The target is an anti-sigma factor antagonist from Nocardioides.

Target sequence: MSPAESDPTPDEALSFDVSIGERACVISATGDIDITTAERLRTRLLELADEGHVNQVLAFEGDVFLDSVGLGALVSIRRRLHVLGGALVLACSNDVVLRLLRLTSLDKVVAVHPTVEEALDREFAG

Starting nanobody binder, numbered sequentially along the chain: QVQLQESGGGLVQPGGSLRLSCAASGRGFSMFTMGWFRQAPGKGREFVASITGFEGKTDYTDSVKGRFTISRDNAKNTMYLQMNNLKPEDTATYYCARSDGWNSFREPEEFAHWGQGTQVTVSS

Folding the sequences together gives this model.
Amino acid sequence: MSPAESDPTPDEALSFDVSIGERACVISATGDIDITTAERLRTRLLELADEGHVNQVLAFEGDVFLDSVGLGALVSIRRRLHVLGGALVLACSNDVVLRLLRLTSLDKVVAVHPTVEEALDREFAG
Amino acid sequence: QVQLQESGGGLVQPGGSLRLSCAASGRGFSMFTMGWFRQAPGKGREFVASITGFEGKTDYTDSVKGRFTISRDNAKNTMYLQMNNLKPEDTATYYCARSDGWNSFREPEEFAHWGQGTQVTVSS
């Protein structure tokens, strides 16, 4: 059973939900990905990878804040998934987050698509 | 705290139609495969139909293909089952269910959350 709804620790600052699939896991995130929350997100995604779910779509739904520590965590996750033969892909239509990804050039190393469905179709087709 | 509430059941004559609704609470409705199951007295829960998370792919048990249509409205957090050409053997309590994944699922144990059910009775 995945931790649906929300993870209470650190509570309220970051909420993410996981949906397991054959072609990829989808992780929907809302809130802050920063020094106080990034390790919890990283730990969960790498646990999924250790269980064999090496293809992952991280979806930014609603209000998301992402600072340099959060960006570093995403790079770290992407690197580990690549070593395991998989990939990290982002789904995002939030203009503020999209601008941050462009300014930091993360969009040049991680595929970014406007929707989860498009990310799954283009990156993890069955 | 996912809560599921079915509605739209009732008594109908053979050949008639009903539309069931399942209202879901909580975030992330579109992420998860939803399903309809039914249970006749003295029997286990039988798979009727499912619709996957994200891609909206549908699956049906053979006895309802061509008569029942599952759909979802993610903006309203609601799943539907349109039931046409109803037969006495469709009489059952109908349950909506939600999984924790987005695969095509058929087995009751693959669904973690369940509604309380709505009665459908097909008789003259």

All structures and binding outcomes here are computed predictions, and none has been measured.

## Step 1: F54I

The binder's Phe54, in CDR2, rests against target Val26, Val116, Glu117 and Leu120. Predicted binding with F54I worsens sharply, and the starting design remains the incumbent. No reliable pose emerges. Isoleucine is hydrophobic too, but its shorter, branched side chain probably cannot cover this patch between strand and helix as the ring does.

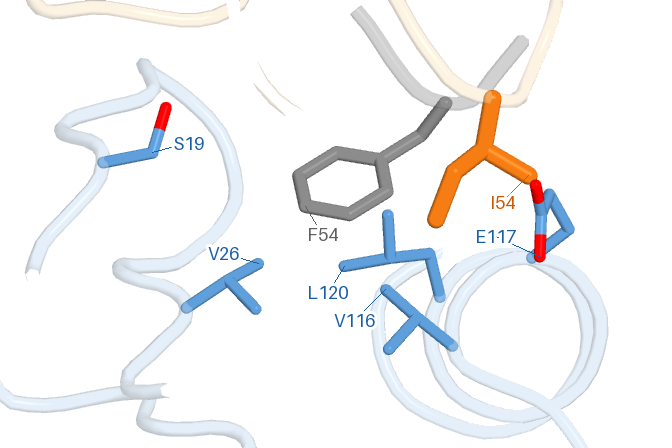
F54I overlaid on the earlier pose near Val26, Val116 and Leu120, with the old side chain gray, the new one orange and target residues blue. Throughout, dashed lines are the polar contacts of just the one model drawn; some don't hold up in repeat predictions, and the text doesn't count them.

## Step 2: W102Y + N103E

In CDR3, Trp102 lies across target Ser19, Gly21, Arg23, Ala24, Val26 and Leu120, hydrogen bonding to Ser19 and the backbones of Ile20 and Ala24. Asn103 touches target Gly21 and Glu22. The computed read on W102Y + N103E is a probable gain in affinity, and both carry forward.

Tyr102 keeps those hydrogen bonds and trades packing on Arg23 for Ile20. Glu103 retains asparagine's bond to the Glu22 backbone, despite the like charges. Elsewhere, binder Phe32 gains target Val18, while binder Glu55 loses its salt bridge to Arg23. The loop may sit better, but neither substitution can be credited alone.

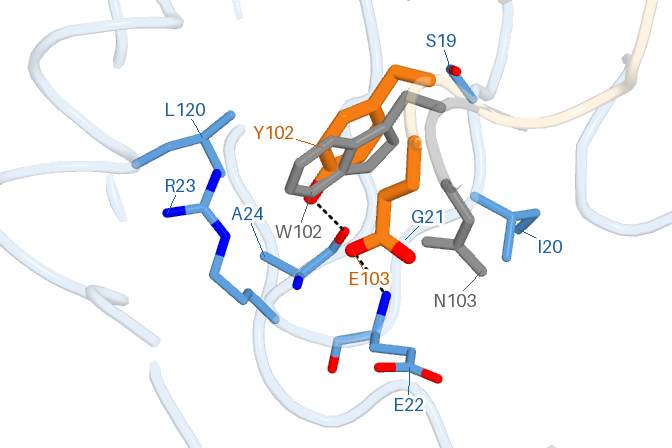
W102Y + N103E beside target residues Ser19 through Ala24.

## Step 3: M31V + E103W

The binder's Met31, in CDR1, packs against target Asp17, Val18, Ser19 and Ser28, while Glu103 meets the Gly21–Glu22 loop. With M31V + E103W, the modelled hold on the target loosens greatly, and the incumbent stays. The variant cannot be placed with confidence. Valine may lack methionine's reach, or tryptophan may crowd the loop.

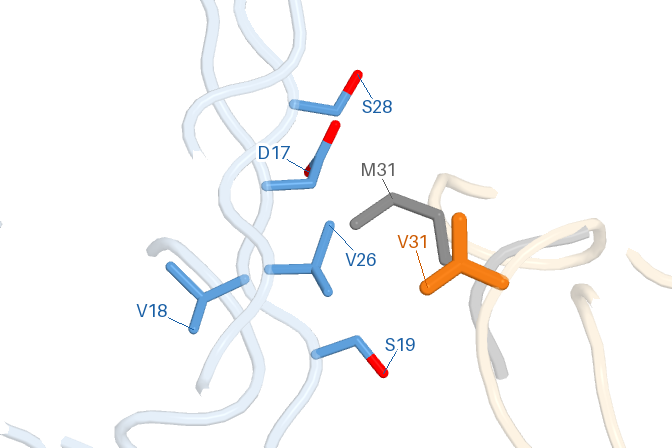
M31V overlaid on the earlier pose near target Asp17, Val18, Ser19 and Ser28.

## Step 4: R27K + E55V

The binder's Arg27, in CDR1, forms a salt bridge with target Asp17. Glu55, in CDR2, touches target Glu117 and sits near the like-charged Asp121. R27K + E55V is expected to lower affinity, so neither is kept. Lys27 hydrogen bonds to Ser15 in place of the bridge, and Val55 still touches Glu117. Valine removes a repulsion but puts a greasy group beside acids; which substitution costs affinity is unresolved.

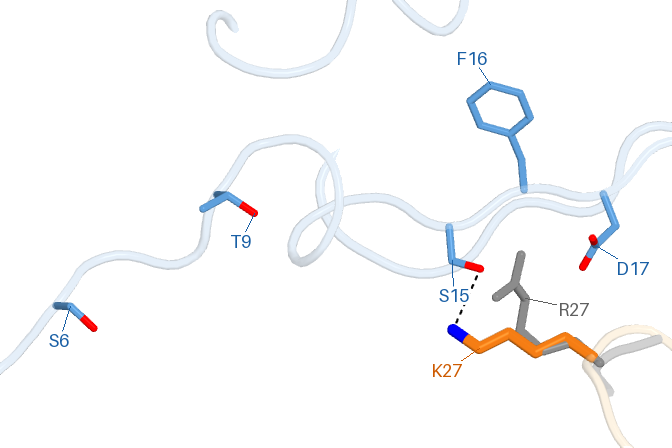
R27K near target Ser15, Phe16 and Asp17.

## Step 5: M31L + Y102F

Binder Met31 lies along the target's Asp17–Ser19 strand, and Tyr102 packs nearby while bonding to the Ala24 backbone. M31L + Y102F is expected to weaken the complex severely and is dropped. No dependable pose results. Both changes look conservative, but leucine branches where methionine is slender, and phenylalanine lacks tyrosine's hydrogen-bonding hydroxyl. Either could matter.

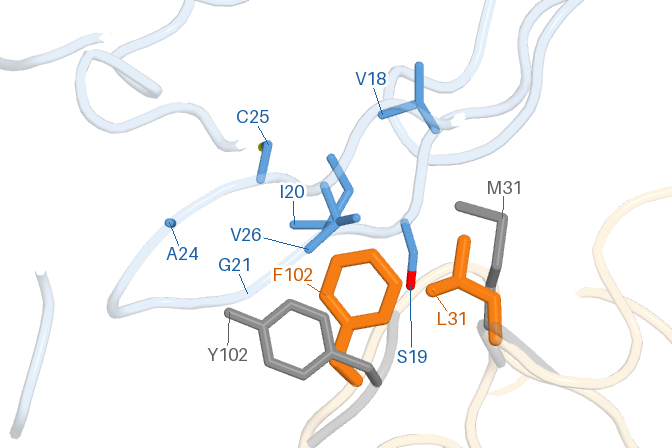
M31L + Y102F overlaid on the earlier pose near target Val18, Ser19, Ala24 and Val26.

## Step 6: R27T + F54M

Binder Arg27 pairs with target Asp17, and Phe54 covers Val26, Val116 and Glu117. Predicted binding with R27T + F54M falls steeply, leaving the incumbent in place. The model settles on no trustworthy arrangement. Losing the ring at 54 is a plausible cause, given step 1, although threonine's part is not separated.

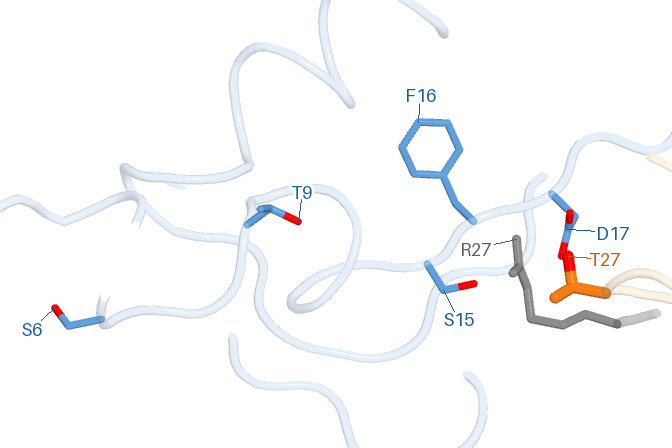
R27T near target Ser15, Phe16 and Asp17.

## Step 7: E55R + S99A

Binder Glu55 faces the acidic Glu117 and Asp121 on a target helix, while Ser99, in CDR3, has no lasting target contact. The prediction for E55R + S99A is a probable gain in affinity, and the variant becomes the incumbent.

Arg55 packs against Glu117 and forms a salt bridge with Asp121, and binder Arg27 now also touches Ser15. Turning repulsion into attraction is the likeliest explanation. Ala99 stays off the target, though an indirect contribution is possible.

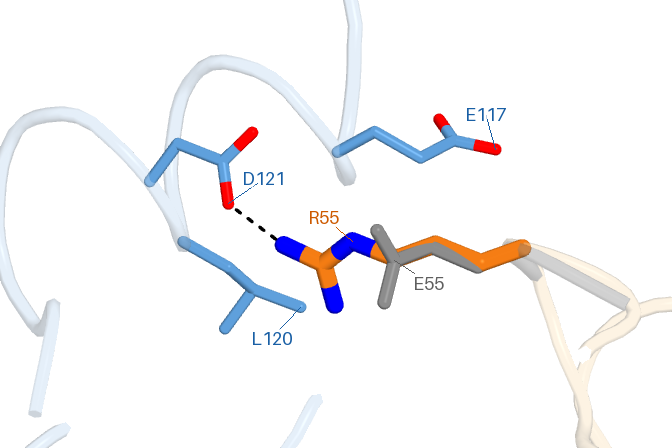
E55R beside target Glu117, Leu120 and Asp121.

## Step 8: R27G

Binder Arg27 touches target Ser15 and bridges to Asp17. With R27G, the modelled hold on the target is essentially unchanged, and the incumbent keeps arginine. Gly27 only grazes Asp17, so the bridge appears dispensable, perhaps because water competes for these charges. That makes its loss a weak explanation for steps 4 and 6.

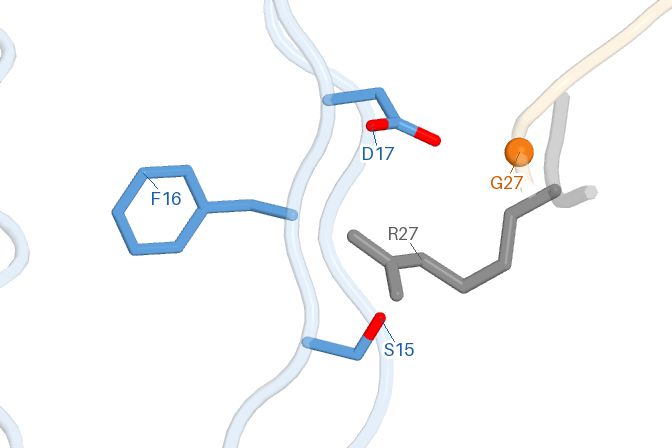
R27G near target Ser15, Phe16 and Asp17.

## Step 9: F32I + F54I

The binder's Phe32, in CDR1, rests on target Val18 and Ser19, and Phe54 on Val26, Val116 and Glu117. F32I + F54I is expected to lower affinity drastically and is discarded. No credible pose is found. F54I alone did the same in step 1, so this says little about position 32.

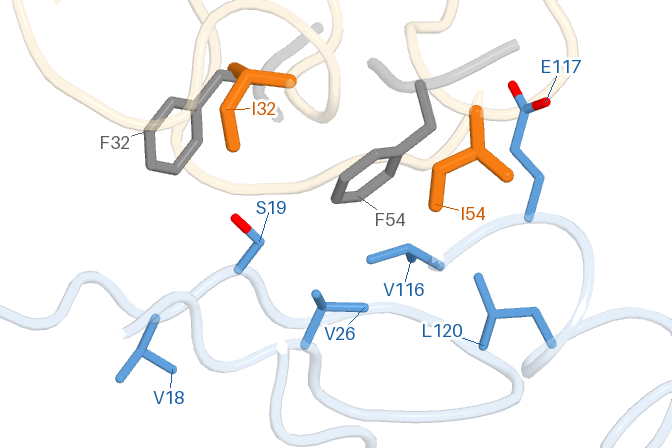
F32I + F54I near target Val18, Ser19, Val26 and Val116.

## Step 10: D100L + E103Q

In the binder's CDR3, Asp100 makes a main-chain hydrogen bond with target Ile20, while Glu103 touches Gly21 and bonds to the Glu22 backbone. D100L + E103Q is expected to weaken the complex greatly, and the incumbent stands.

Both hydrogen bonds survive, and Gln103 also packs against Glu22, so the contacts do not explain the loss. One of the acidic side chains may help to shape the loop.

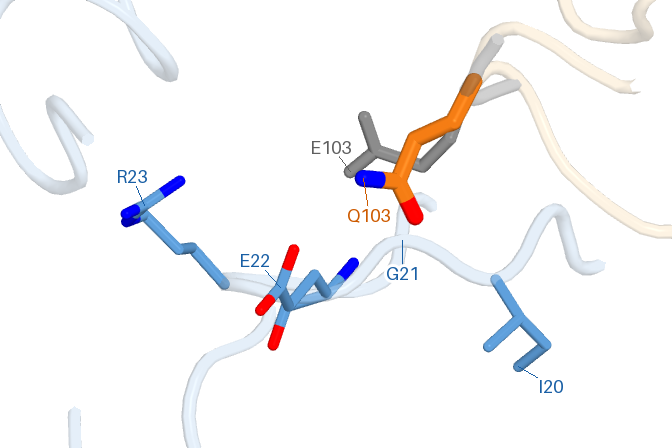
E103Q beside target Ile20, Gly21, Glu22 and Arg23.

## Step 11: F105Y

The binder's Phe105, in CDR3, makes no consistent contact with the target. Predicted binding with F105Y improves, giving a new incumbent. Tyr105 just brushes target Ile20, and binder Glu103 regains packing against Glu22. So little new contact hardly accounts for the gain, though the added hydroxyl may help settle the loop.

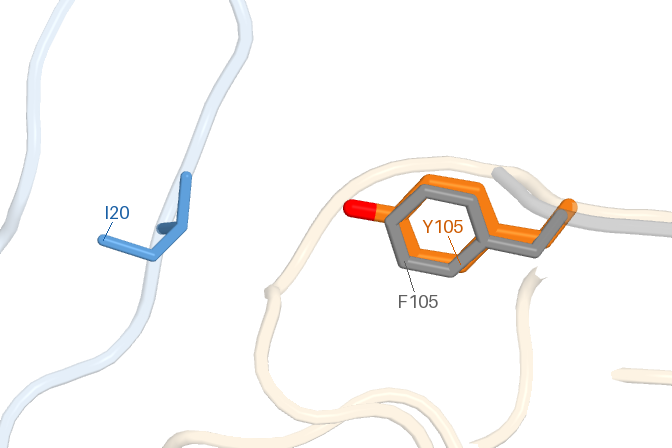
F105Y near target Ile20.

## Step 12: R55N

Binder Arg55 forms a salt bridge with target Asp121. The computed read on R55N is a probable loss in affinity, so arginine stays. Asn55 touches Glu117 but loses the bridge. This single substitution suggests that a neutral residue is not enough here, and that the acidic helix rewards a long, positively charged side chain.

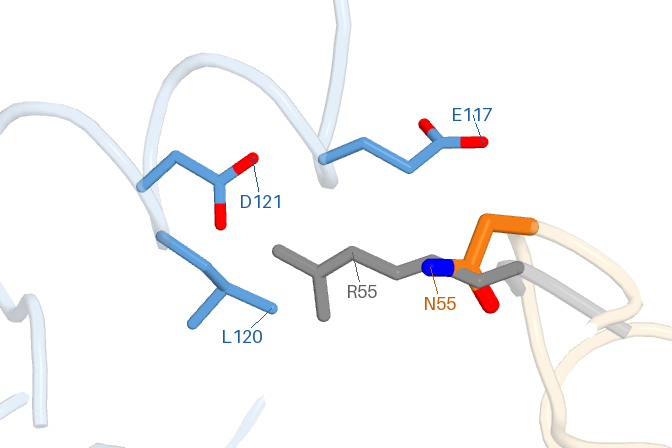
R55N beside target Glu117, Leu120 and Asp121.

## Step 13: F32G + G101S

Binder Phe32 covers target Val18 and Ser19, and Gly101, in CDR3, lightly touches Ser19 and Ile20. With F32G + G101S, the modelled hold on the target loosens dramatically, and neither is retained. The pose becomes uncertain. Removing the ring may leave a gap, or serine may not fit where CDR3 runs close to the target strand.

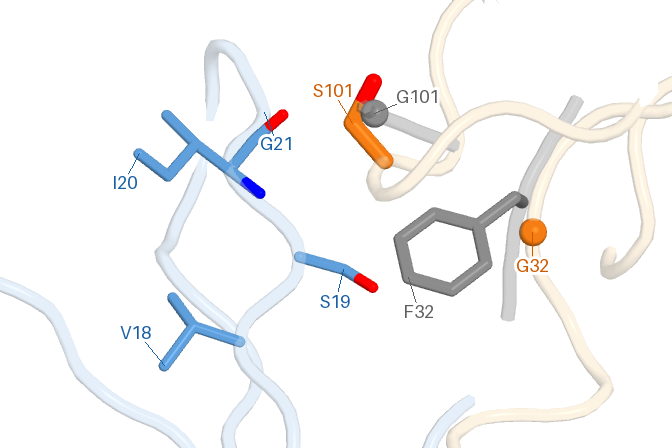
F32G + G101S near target Val18, Ser19, Ile20 and Gly21.

## Step 14: E103G

Binder Glu103 packs against target Gly21 and Glu22 and bonds to the Glu22 backbone, close to that residue's negative charge. E103G is expected to lower affinity, and the incumbent is unchanged. Gly103 loses these contacts and merely skims Ile20. The packing and hydrogen bond seem to outweigh any repulsion, and glycine may also make the loop too flexible.

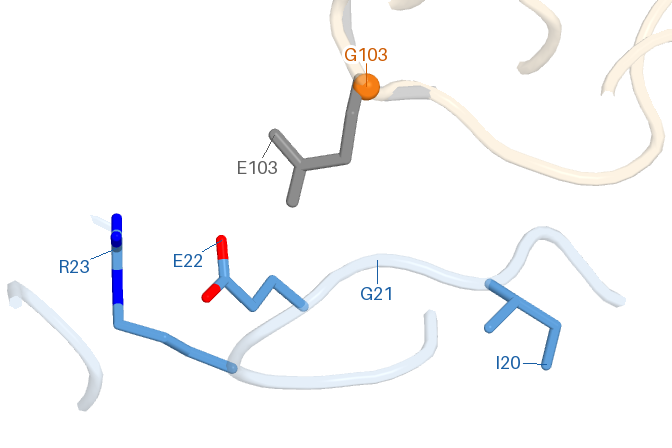
E103G beside target Ile20, Gly21, Glu22 and Arg23.

## Step 15: Y102W

Binder Tyr102 packs against target Ser19, Ile20, Gly21, Val26 and Leu120 and bonds to the Ala24 backbone. Y102W is expected to leave the complex about as stable as before, so tyrosine remains.

Trp102 keeps the hydrogen bonds and exchanges packing on Ile20 and Val26 for Arg23. Binder Glu103 gains a bond to the Arg23 backbone and loses its close approach to Glu22's charge. Either ring can donate a hydrogen bond, which may explain the tie. It also hints that N103E mattered in step 2, though the background has since changed.

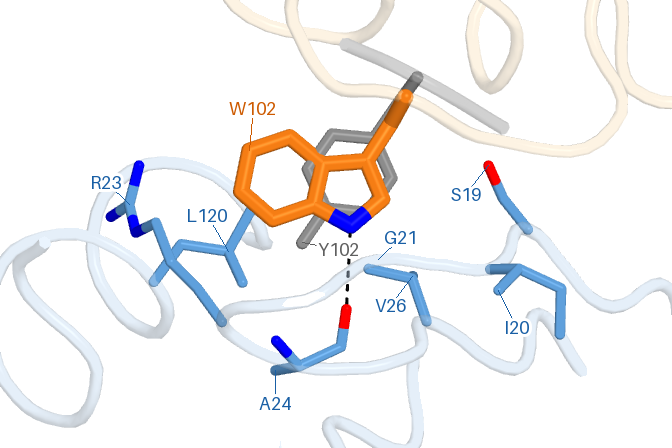
Y102W among target Ser19, Gly21, Arg23, Ala24 and Leu120.

## Step 16: G28Y + Y102R

The binder's Gly28, in CDR1, has only glancing contact with target Asp17, while Tyr102 lies between the Ser19 strand and Leu120. Predicted binding with G28Y + Y102R worsens sharply, and both are rejected. No convincing pose remains. Arginine may suit this partly hydrophobic site poorly, or tyrosine may disturb a turn that needs glycine.

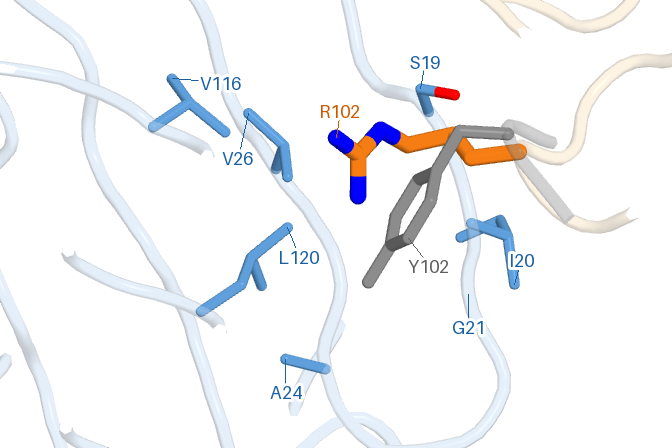
Y102R overlaid on the earlier pose near target Ser19, Ala24, Val26 and Leu120.

## The resulting design

The best design is the incumbent from step 11, carrying E55R + S99A + W102Y + N103E + F105Y. It has a confidently modelled interface and is predicted to bind far better than the start.

Final sequence: QVQLQESGGGLVQPGGSLRLSCAASGRGFSMFTMGWFRQAPGKGREFVASITGFRGKTDYTDSVKGRFTISRDNAKNTMYLQMNNLKPEDTATYYCARADGYESYREPEEFAHWGQGTQVTVSS

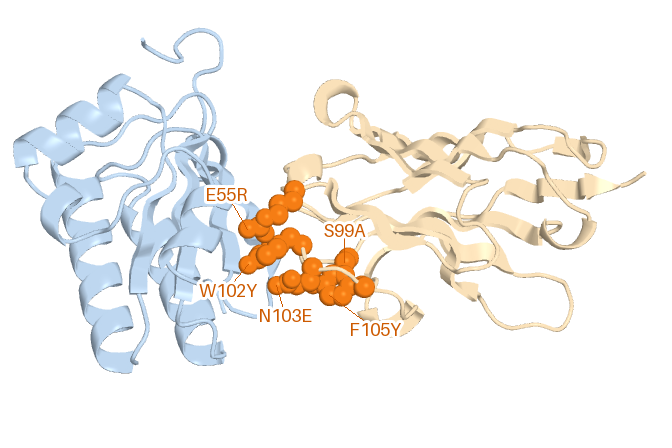
The final complex, with the target pale blue, the binder pale orange and the side chains that differ from the start as orange spheres.

## What the target wants

The predictions favor a binder whose CDR3 pairs its backbone with target Ile20 and places an aromatic hydrogen-bond donor, tyrosine or tryptophan, at 102. In CDR2, they favor phenylalanine at 54 over target Val26 and Val116, and arginine at 55 opposite Asp121. Glutamate at 103 suits the Gly21–Glu22 loop despite its charge, and tyrosine is preferred to phenylalanine at 105. Binder position 27 can lose its side chain at little predicted cost.

Binder Met31 and Phe32 cover the target's Asp17–Ser19 strand and are best retained, as are Gly28, Asp100 and Gly101, although all were changed only alongside other substitutions. The predictions argue against replacing the ring at 54 with an aliphatic chain, giving up the positive charge at 55, or trimming 103 to glycine.